# Editing a helical minibinder against dTDP-4-dehydrorhamnose 3,5-epimerase

A methionine on a strand of the target lay beneath both helices of the starting minibinder, in a site otherwise built largely from loops. The target was bacterial dTDP-4-dehydrorhamnose 3,5-epimerase, an enzyme of rhamnose biosynthesis. Every structure and binding outcome here was computed, and none was measured.

Target sequence: MIFNATEIPGAYIVELEKREDDRGFFARGWCAREFAEVEHDLPTRIAQTNISFNRRKHTLRGFHYQRAPHREDKLLRCVRGAVHDVLLDLRPDSPTYMRHIAVELSAANYRSLLAPKGCANAFLTLADETEVTYLVSEFYAPAAEAGVRWNDPAFAIRWPAEPAVISEKDRNWPDFAPERERDAVTADQE

Starting binder, 63 residues: KKKREKRLEISFIYKVELFLNIYEMLKETDKDDPEYERVLRALNQKAAMIYKVFKKIKEVRRQ

Co-folded model of the target and the binder:
Amino acid sequence: MIFNATEIPGAYIVELEKREDDRGFFARGWCAREFAEVEHDLPTRIAQTNISFNRRKHTLRGFHYQRAPHREDKLLRCVRGAVHDVLLDLRPDSPTYMRHIAVELSAANYRSLLAPKGCANAFLTLADETEVTYLVSEFYAPAAEAGVRWNDPAFAIRWPAEPAVISEKDRNWPDFAPERERDAVTADQE
Amino acid sequence: KKKREKRLEISFIYKVELFLNIYEMLKETDKDDPEYERVLRALNQKAAMIYKVFKKIKEVRRQ
């Protein structure tokens, strides 16, 4: 796998190393050893694989994260259709705190986004019947579930379109409060 | 110490950039739009964060 660093520390755009022949290609989609060789803190265990199927173009999901002590790394890949994926850095001690990056993930480009612990993820679908897979390093913990509203002005995010489909929960996340969330994002320190 | 100072300087620059982006959003928002106050609040919040990082830089430079 090819790990392309982003401006957000610990976040990578991961590309396939394709072995091609007349049938198509073979490529490694995840490898614990390759992750461990890039950085010490990258995930080497998968706790869950989750599937998100989205019927309609311009479906928005996110921003989602889990609070400490249930923080999760995510490896996201679009296996059908395409998404405009946005990652927020919510780590208060990060030099890129409250910055975001955007990347297109699609079935055609085979890109994955590695979202480290303490970052929140959202996407807007760019095609009907878009499917995203998540490899996550932590179990779902409903009491730790948290989010940021897709259009929260604190992050100055510019989406390529207005959401046509969005859940009531994702529409109504409260305005981000840095002081209130600081301990929830860093509390893995003991 | 030099590593900590450099991290703070990078953080300062990024916060200023975000502040300017929020300011552009404020200029694009009608004063009669309910969103105007939310954007203004976000701008003021970022200004406060910039000030805190600036104070930390000055403190590290004194040591």

On the binder's first helix, Tyr14 lay against target Pro95, Thr96 and Arg99, while Leu18, Ile22 and Met25 covered target Met98, Ala154, Phe155, Ala156 and Arg158. The second helix rested on target Pro153, Ala154, Tyr97, Met98 and Pro178. Binder Glu17, Glu28, Arg41 and Lys52 formed salt bridges with target Arg99, Arg158, Asp175 and Glu179, respectively. This binder served as the initial working design.

## 1. I22E/E24L/E35D

I22E/E24L/E35D was predicted to destabilize the complex severely. Binder Ile22 had rested on target Ala154, whereas Glu24 and Glu35 only grazed the target. A carboxylate is costly to bury against alanine, making I22E a plausible cause, but the design could not be placed reliably, so its contacts were unknown.

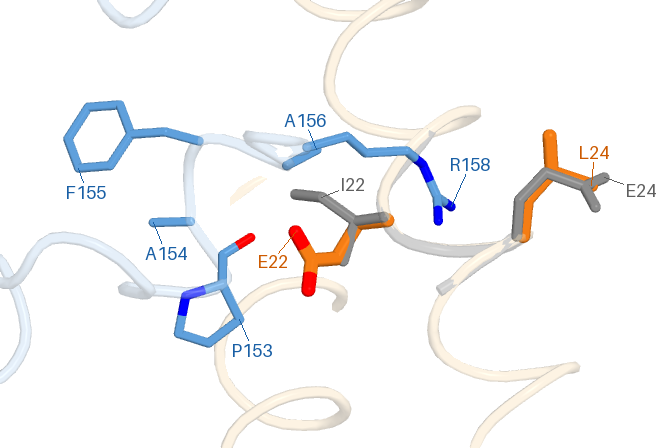
I22E and E24L laid onto the earlier pose near target Ala154 and Arg158, with old side chains gray, new ones orange and target residues blue. Only one of the repeated predictions is pictured each time, with dashes for its possible hydrogen bonds; the text goes by what most predictions agree on, which may be fewer bonds.

## 2. I22M/M25L/M49E

A large predicted destabilization followed I22M/M25L/M49E, and no dependable pose emerged. The first two edits reshaped the nonpolar side chains facing target Ala154, Ala156 and Arg158. The third put a charge where binder Met49 had covered target Tyr97 and Met98. Either altered fit or charge burial could have been responsible.

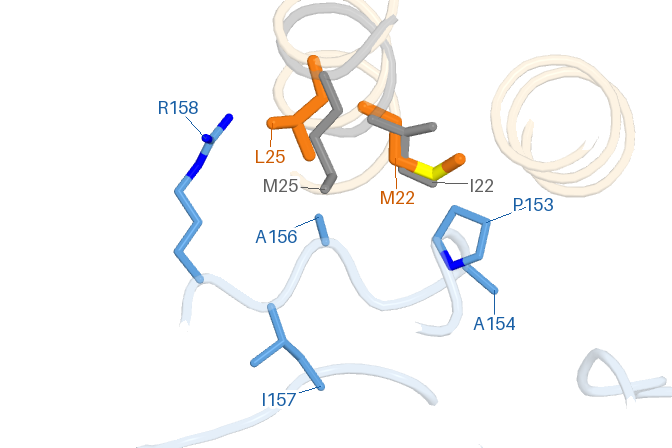
M25L and I22M overlaid on the earlier pose beside target Ala154, Ala156 and Arg158.

## 3. S11V/E17M/R38W

With S11V/E17M/R38W, the complex was predicted to be far less stable, and its geometry was uncertain. Replacing binder Arg38 removed a positive charge near target Arg149, but Met17 could not keep the salt bridge to target Arg99. That loss, or the bulk of tryptophan, may have outweighed any relief of repulsion.

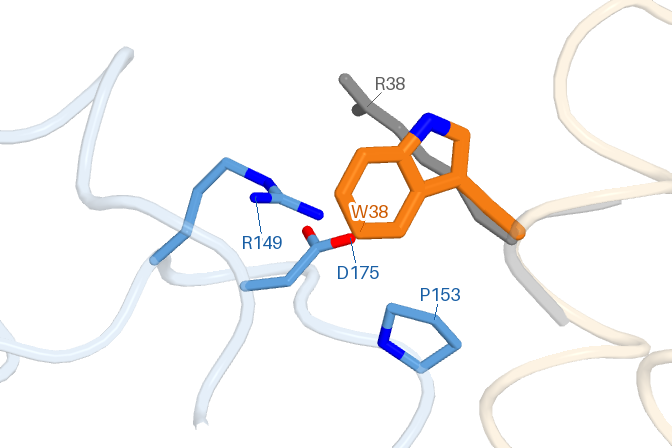
R38W laid onto the earlier pose near target Arg149, Pro153 and Asp175.

## 4. E17H/E28Q/R38H

E17H/E28Q/R38H was predicted to destabilize the complex greatly, leaving no trustworthy pose. Besides replacing binder Arg38, it removed the acids paired with target Arg99 and Arg158. Histidine and glutamine can form hydrogen bonds but offer arginine no opposite charge, which may explain the result.

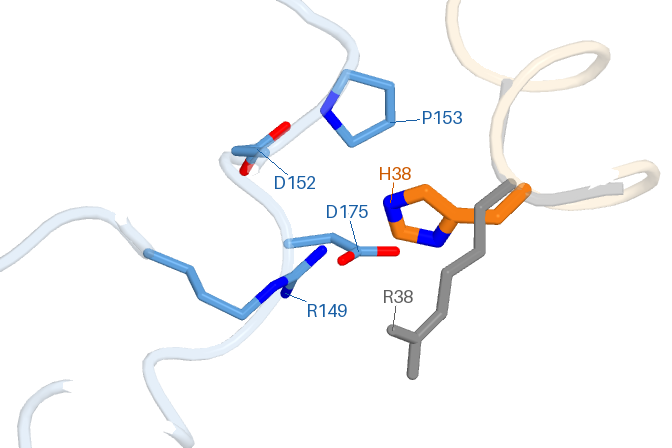
R38H overlaid on the earlier pose among target Arg149, Asp152, Pro153 and Asp175.

## 5. Y14F/R38T/A42T

The prediction for Y14F/R38T/A42T was a sharply destabilized complex. Binder position 14 kept its ring but lost its hydroxyl, and position 38 lost its charge. Binder Ala42 had fitted against target Pro153 and Ala154, where a branched threonine might have been crowded. Without a reliable pose, these possibilities stayed open.

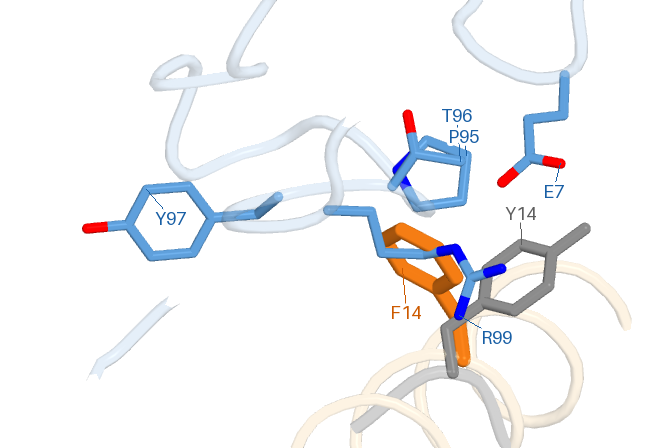
Y14F placed on the earlier pose beside target Pro95, Thr96 and Arg99.

## 6. R38I/V39K/R41L

R38I/V39K/R41L was predicted to destabilize the complex heavily, and the binder's placement was unresolved. The edits removed binder Arg41, the partner of target Asp175, and put lysine where Val39 had met target Pro153. Every design replacing Arg38 had fared poorly, though always with other edits, so its own role remained unclear.

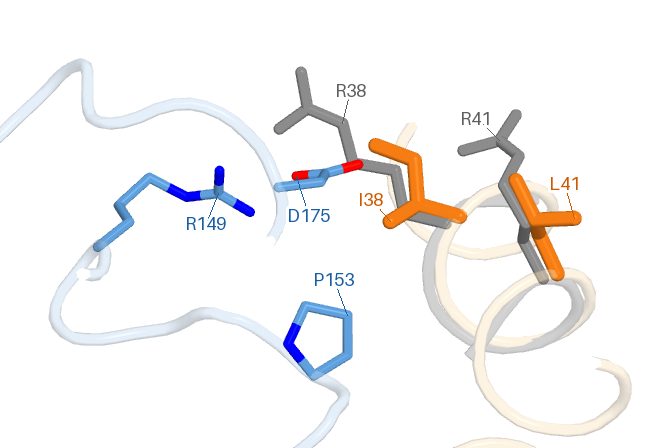
R38I and R41L laid onto the earlier pose near target Arg149, Pro153 and Asp175.

## 7. E17W/E24D/E35R

Predicted stability fell steeply with E17W/E24D/E35R, which gave no credible pose. Binder Glu24 had only brushed target Arg158, as Glu35 had target Asn151 and Pro153. The clearest sacrifice was binder Glu17's salt bridge to target Arg99, although the charge reversal at position 35 could also have mattered.

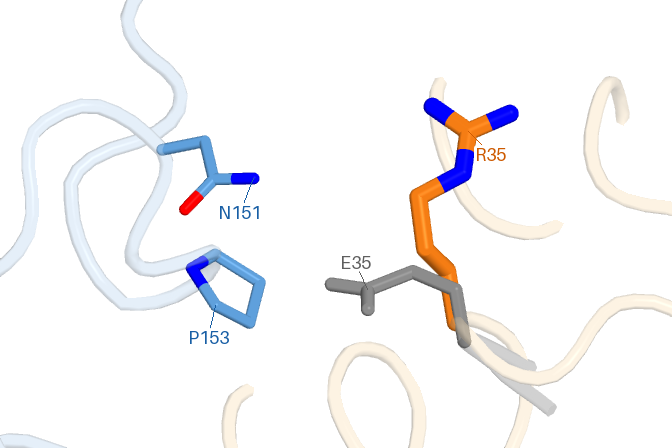
E35R overlaid on the earlier pose beside target Asn151 and Pro153.

## 8. I10M/Y14M/E17F

I10M/Y14M/E17F was predicted to destabilize the complex strongly, so the starting binder remained the working design. The edits removed both the ring lying on target Pro95 and Thr96 and the acid paired with target Arg99. Hydrophobic side chains alone apparently did not satisfy this patch, though the pose was too uncertain to show why.

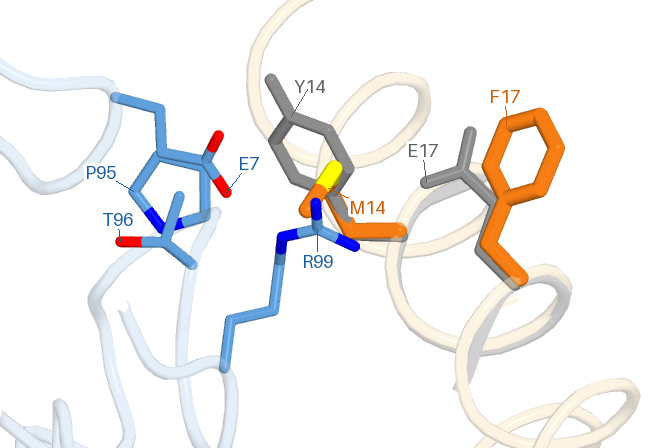
Y14M and E17F placed on the earlier pose near target Pro95, Thr96 and Arg99.

## 9. R7W/V39T/Q45R

R7W/V39T/Q45R was predicted to stabilize the complex and became the working design. Binder Arg7 had scarcely reached target Pro95, whereas Trp7 spread across Asp93, Ser94 and Pro95, a loop surface suited to a broad, flat ring. Binder Thr39 kept valine's contact with target Pro153.

Binder Gln45 had leaned on target Pro178. Its replacement, Arg45, hydrogen-bonded to the backbone of target Phe176 and took over the Glu179 salt bridge from binder Lys52. Binder Ser11 also settled against target Pro95. Trp7 and Arg45 were both plausible contributors, but neither was tested alone.

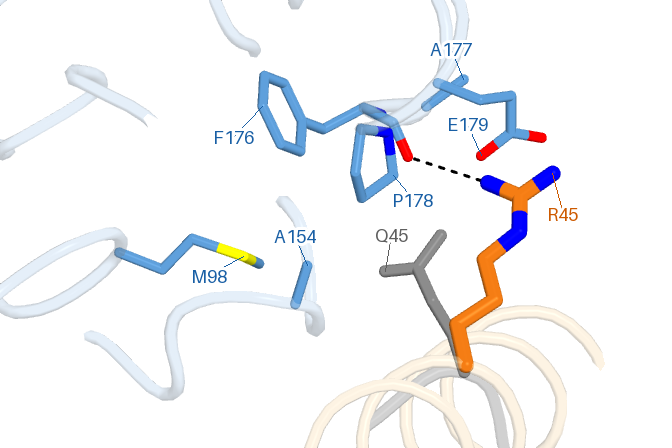
Q45R beside target Phe176, Pro178 and Glu179.

## 10. I10T/S11R/F54Y

Adding I10T/S11R/F54Y stabilized the predicted complex, and all three edits were carried forward. Where serine had simply touched target Pro95, binder Arg11 hydrogen-bonded to the backbone of target Pro92 and Ser94, lay against Tyr97 and Val185, and paired with Glu181. Arginine's reach and multiple donors probably suited this loop.

Binder Thr10 sat more closely on target Pro95 than isoleucine had, and binder Arg4 gained contact with target Gln189. Position 54 had no lasting contact before or after. The gain came even though binder Leu18 and Lys46 loosened from target Met98, and binder Ala42 from target Ala154.

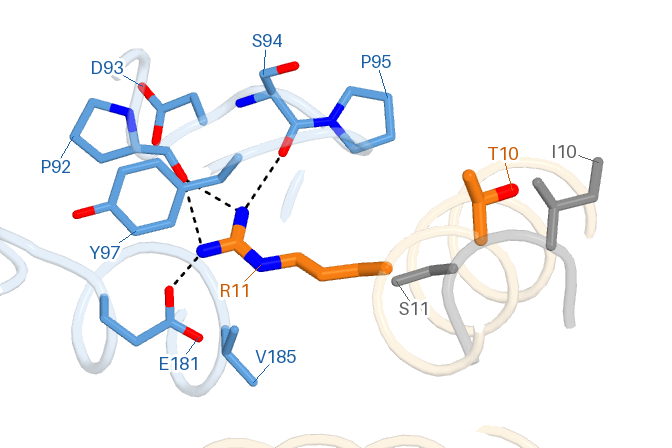
S11R and I10T near target Pro92, Ser94, Pro95, Tyr97, Glu181 and Val185.

## 11. R11K/M25Q/E28N

R11K/M25Q/E28N was predicted to destabilize the complex drastically, and yielded no reliable pose. Lysine kept the charge of binder Arg11 but lacked the forked group suited to bridging backbone sites. The other edits made the side chain over target Ala156 polar and removed the acid facing target Arg158, so separate patches may have weakened together.

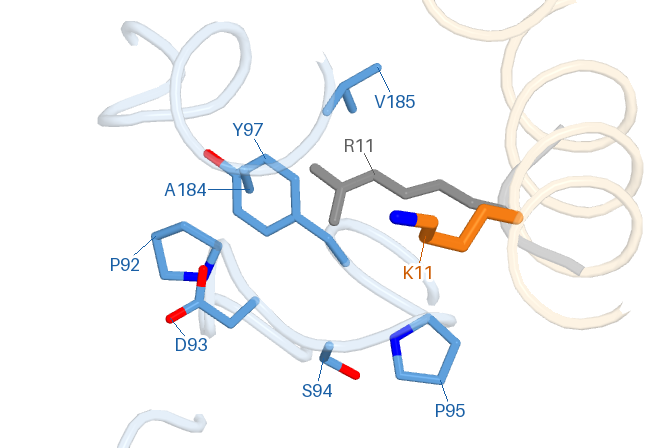
R11K laid onto the earlier pose near target Pro92, Ser94 and Tyr97.

## 12. W7R/R11S/K46E

The complex was predicted to be destabilized by W7R/R11S/K46E, which was set aside. Binder Arg7 and Ser11 merely skimmed target Pro95, giving up the packing and backbone hydrogen bonds of Trp7 and Arg11. Binder Arg4 and Thr10 lost contacts too, although Ala42 regained target Ala154. Position 46 stayed marginal at target Met98, so the reversions seemed the likelier cause.

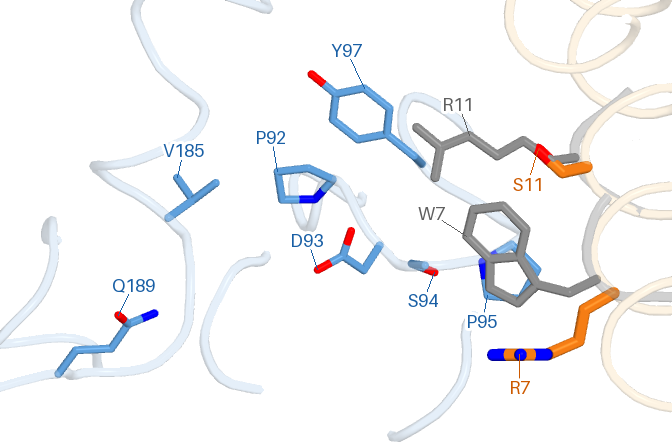
R11S and W7R beside target Pro92, Asp93, Ser94 and Pro95.

## 13. M25F/K46Q/V60L

M25F/K46Q/V60L was predicted to stabilize the complex greatly and became the working design. The edited residues' contacts did not explain this. Binder Phe25 covered target Ala156 and Arg158 as methionine had, Gln46 only grazed target Met98, and Leu60 made no persistent contact. Binder Leu18 and Ala42 did recover target Met98 and Ala154, respectively, suggesting better seating of the helices.

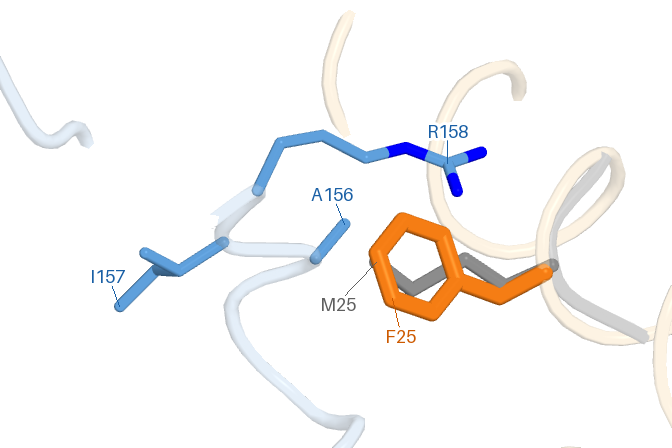
M25F beside target Ala156, Ile157 and Arg158.

## 14. L8Y/E28R/K52N

For L8Y/E28R/K52N, the predicted destabilization was large. Binder Glu28's salt bridge gave way to an arginine close to target Arg158, and the pose shifted. Binder positions 8 and 52 also lost their faint contacts with target Val185. Charge repulsion was the most likely cause, though it was not isolated.

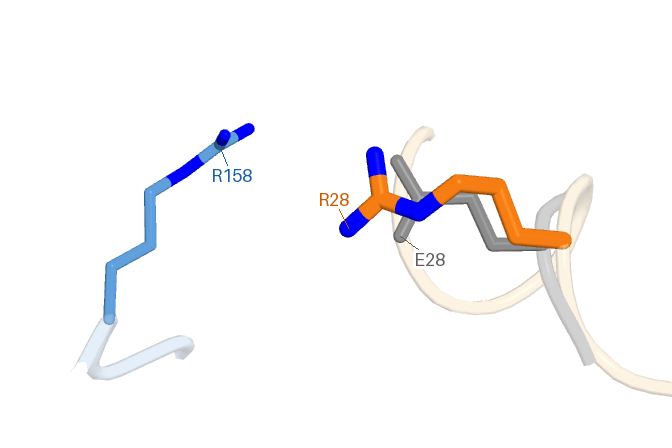
E28R next to target Arg158.

## 15. F25M/T39V/L60V

F25M/T39V/L60V left predicted stability essentially unchanged, and the working design was retained. Binder Met25 and Val39 kept the same target partners, position 60 stayed uninvolved, and binder Ala42 lost target Ala154. Undoing two edits of design 13 at little cost hinted that K46Q mattered, but the accompanying T39V prevented a clean assignment.

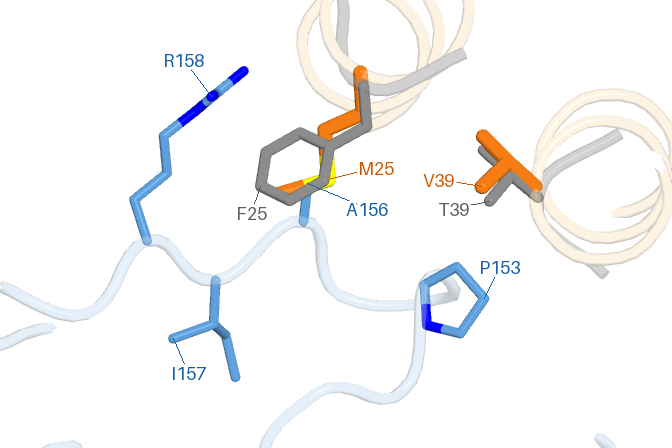
F25M and T39V near target Pro153, Ala156 and Arg158.

## The resulting binder

Design 13 was the best overall, with a confidently modelled interface and a complex predicted to be far more stable than the starting one. It carried R7W/I10T/S11R/M25F/V39T/Q45R/K46Q/F54Y/V60L.

Final sequence: KKKREKWLETRFIYKVELFLNIYEFLKETDKDDPEYERTLRALNRQAAMIYKVYKKIKELRRQ

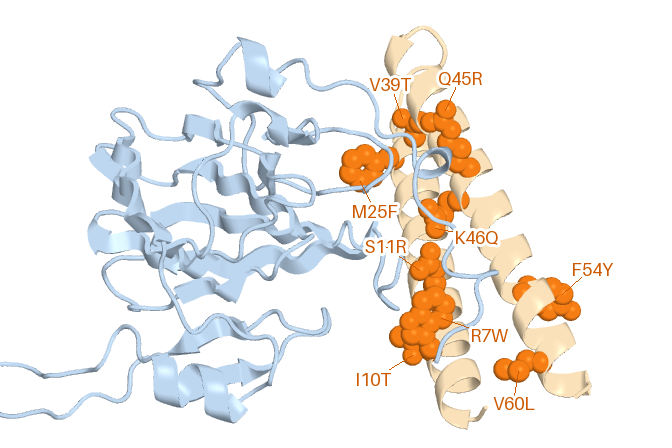
The whole final complex, with the target pale blue, the binder pale orange and side chains that differ from the start as orange spheres.

## What the target wants

The predictions favored a firm hold on the target loop from Pro92 to Pro95, with tryptophan at binder position 7 and arginine at 11 supplying both packing and backbone hydrogen bonds. They also favored keeping binder Tyr14 and matching charges: acids at 17 and 28 for target Arg99 and Arg158, and arginine at 45 for target Glu179.

Over target Met98 and the stretch from Pro153 to Ala156, the favored binders had nonpolar Leu18, Ile22 and Met49 and a small Ala42. Position 25 accepted phenylalanine or methionine, position 39 accepted threonine or valine, and glutamine at 46 may have helped.

Since edits always came in groups, the cautions are inferences. The predictions argued against removing the acids at binder positions 17 and 28, placing a positive charge opposite target Arg158, shortening binder Arg11, or introducing charges at binder packing positions 22, 39 and 49.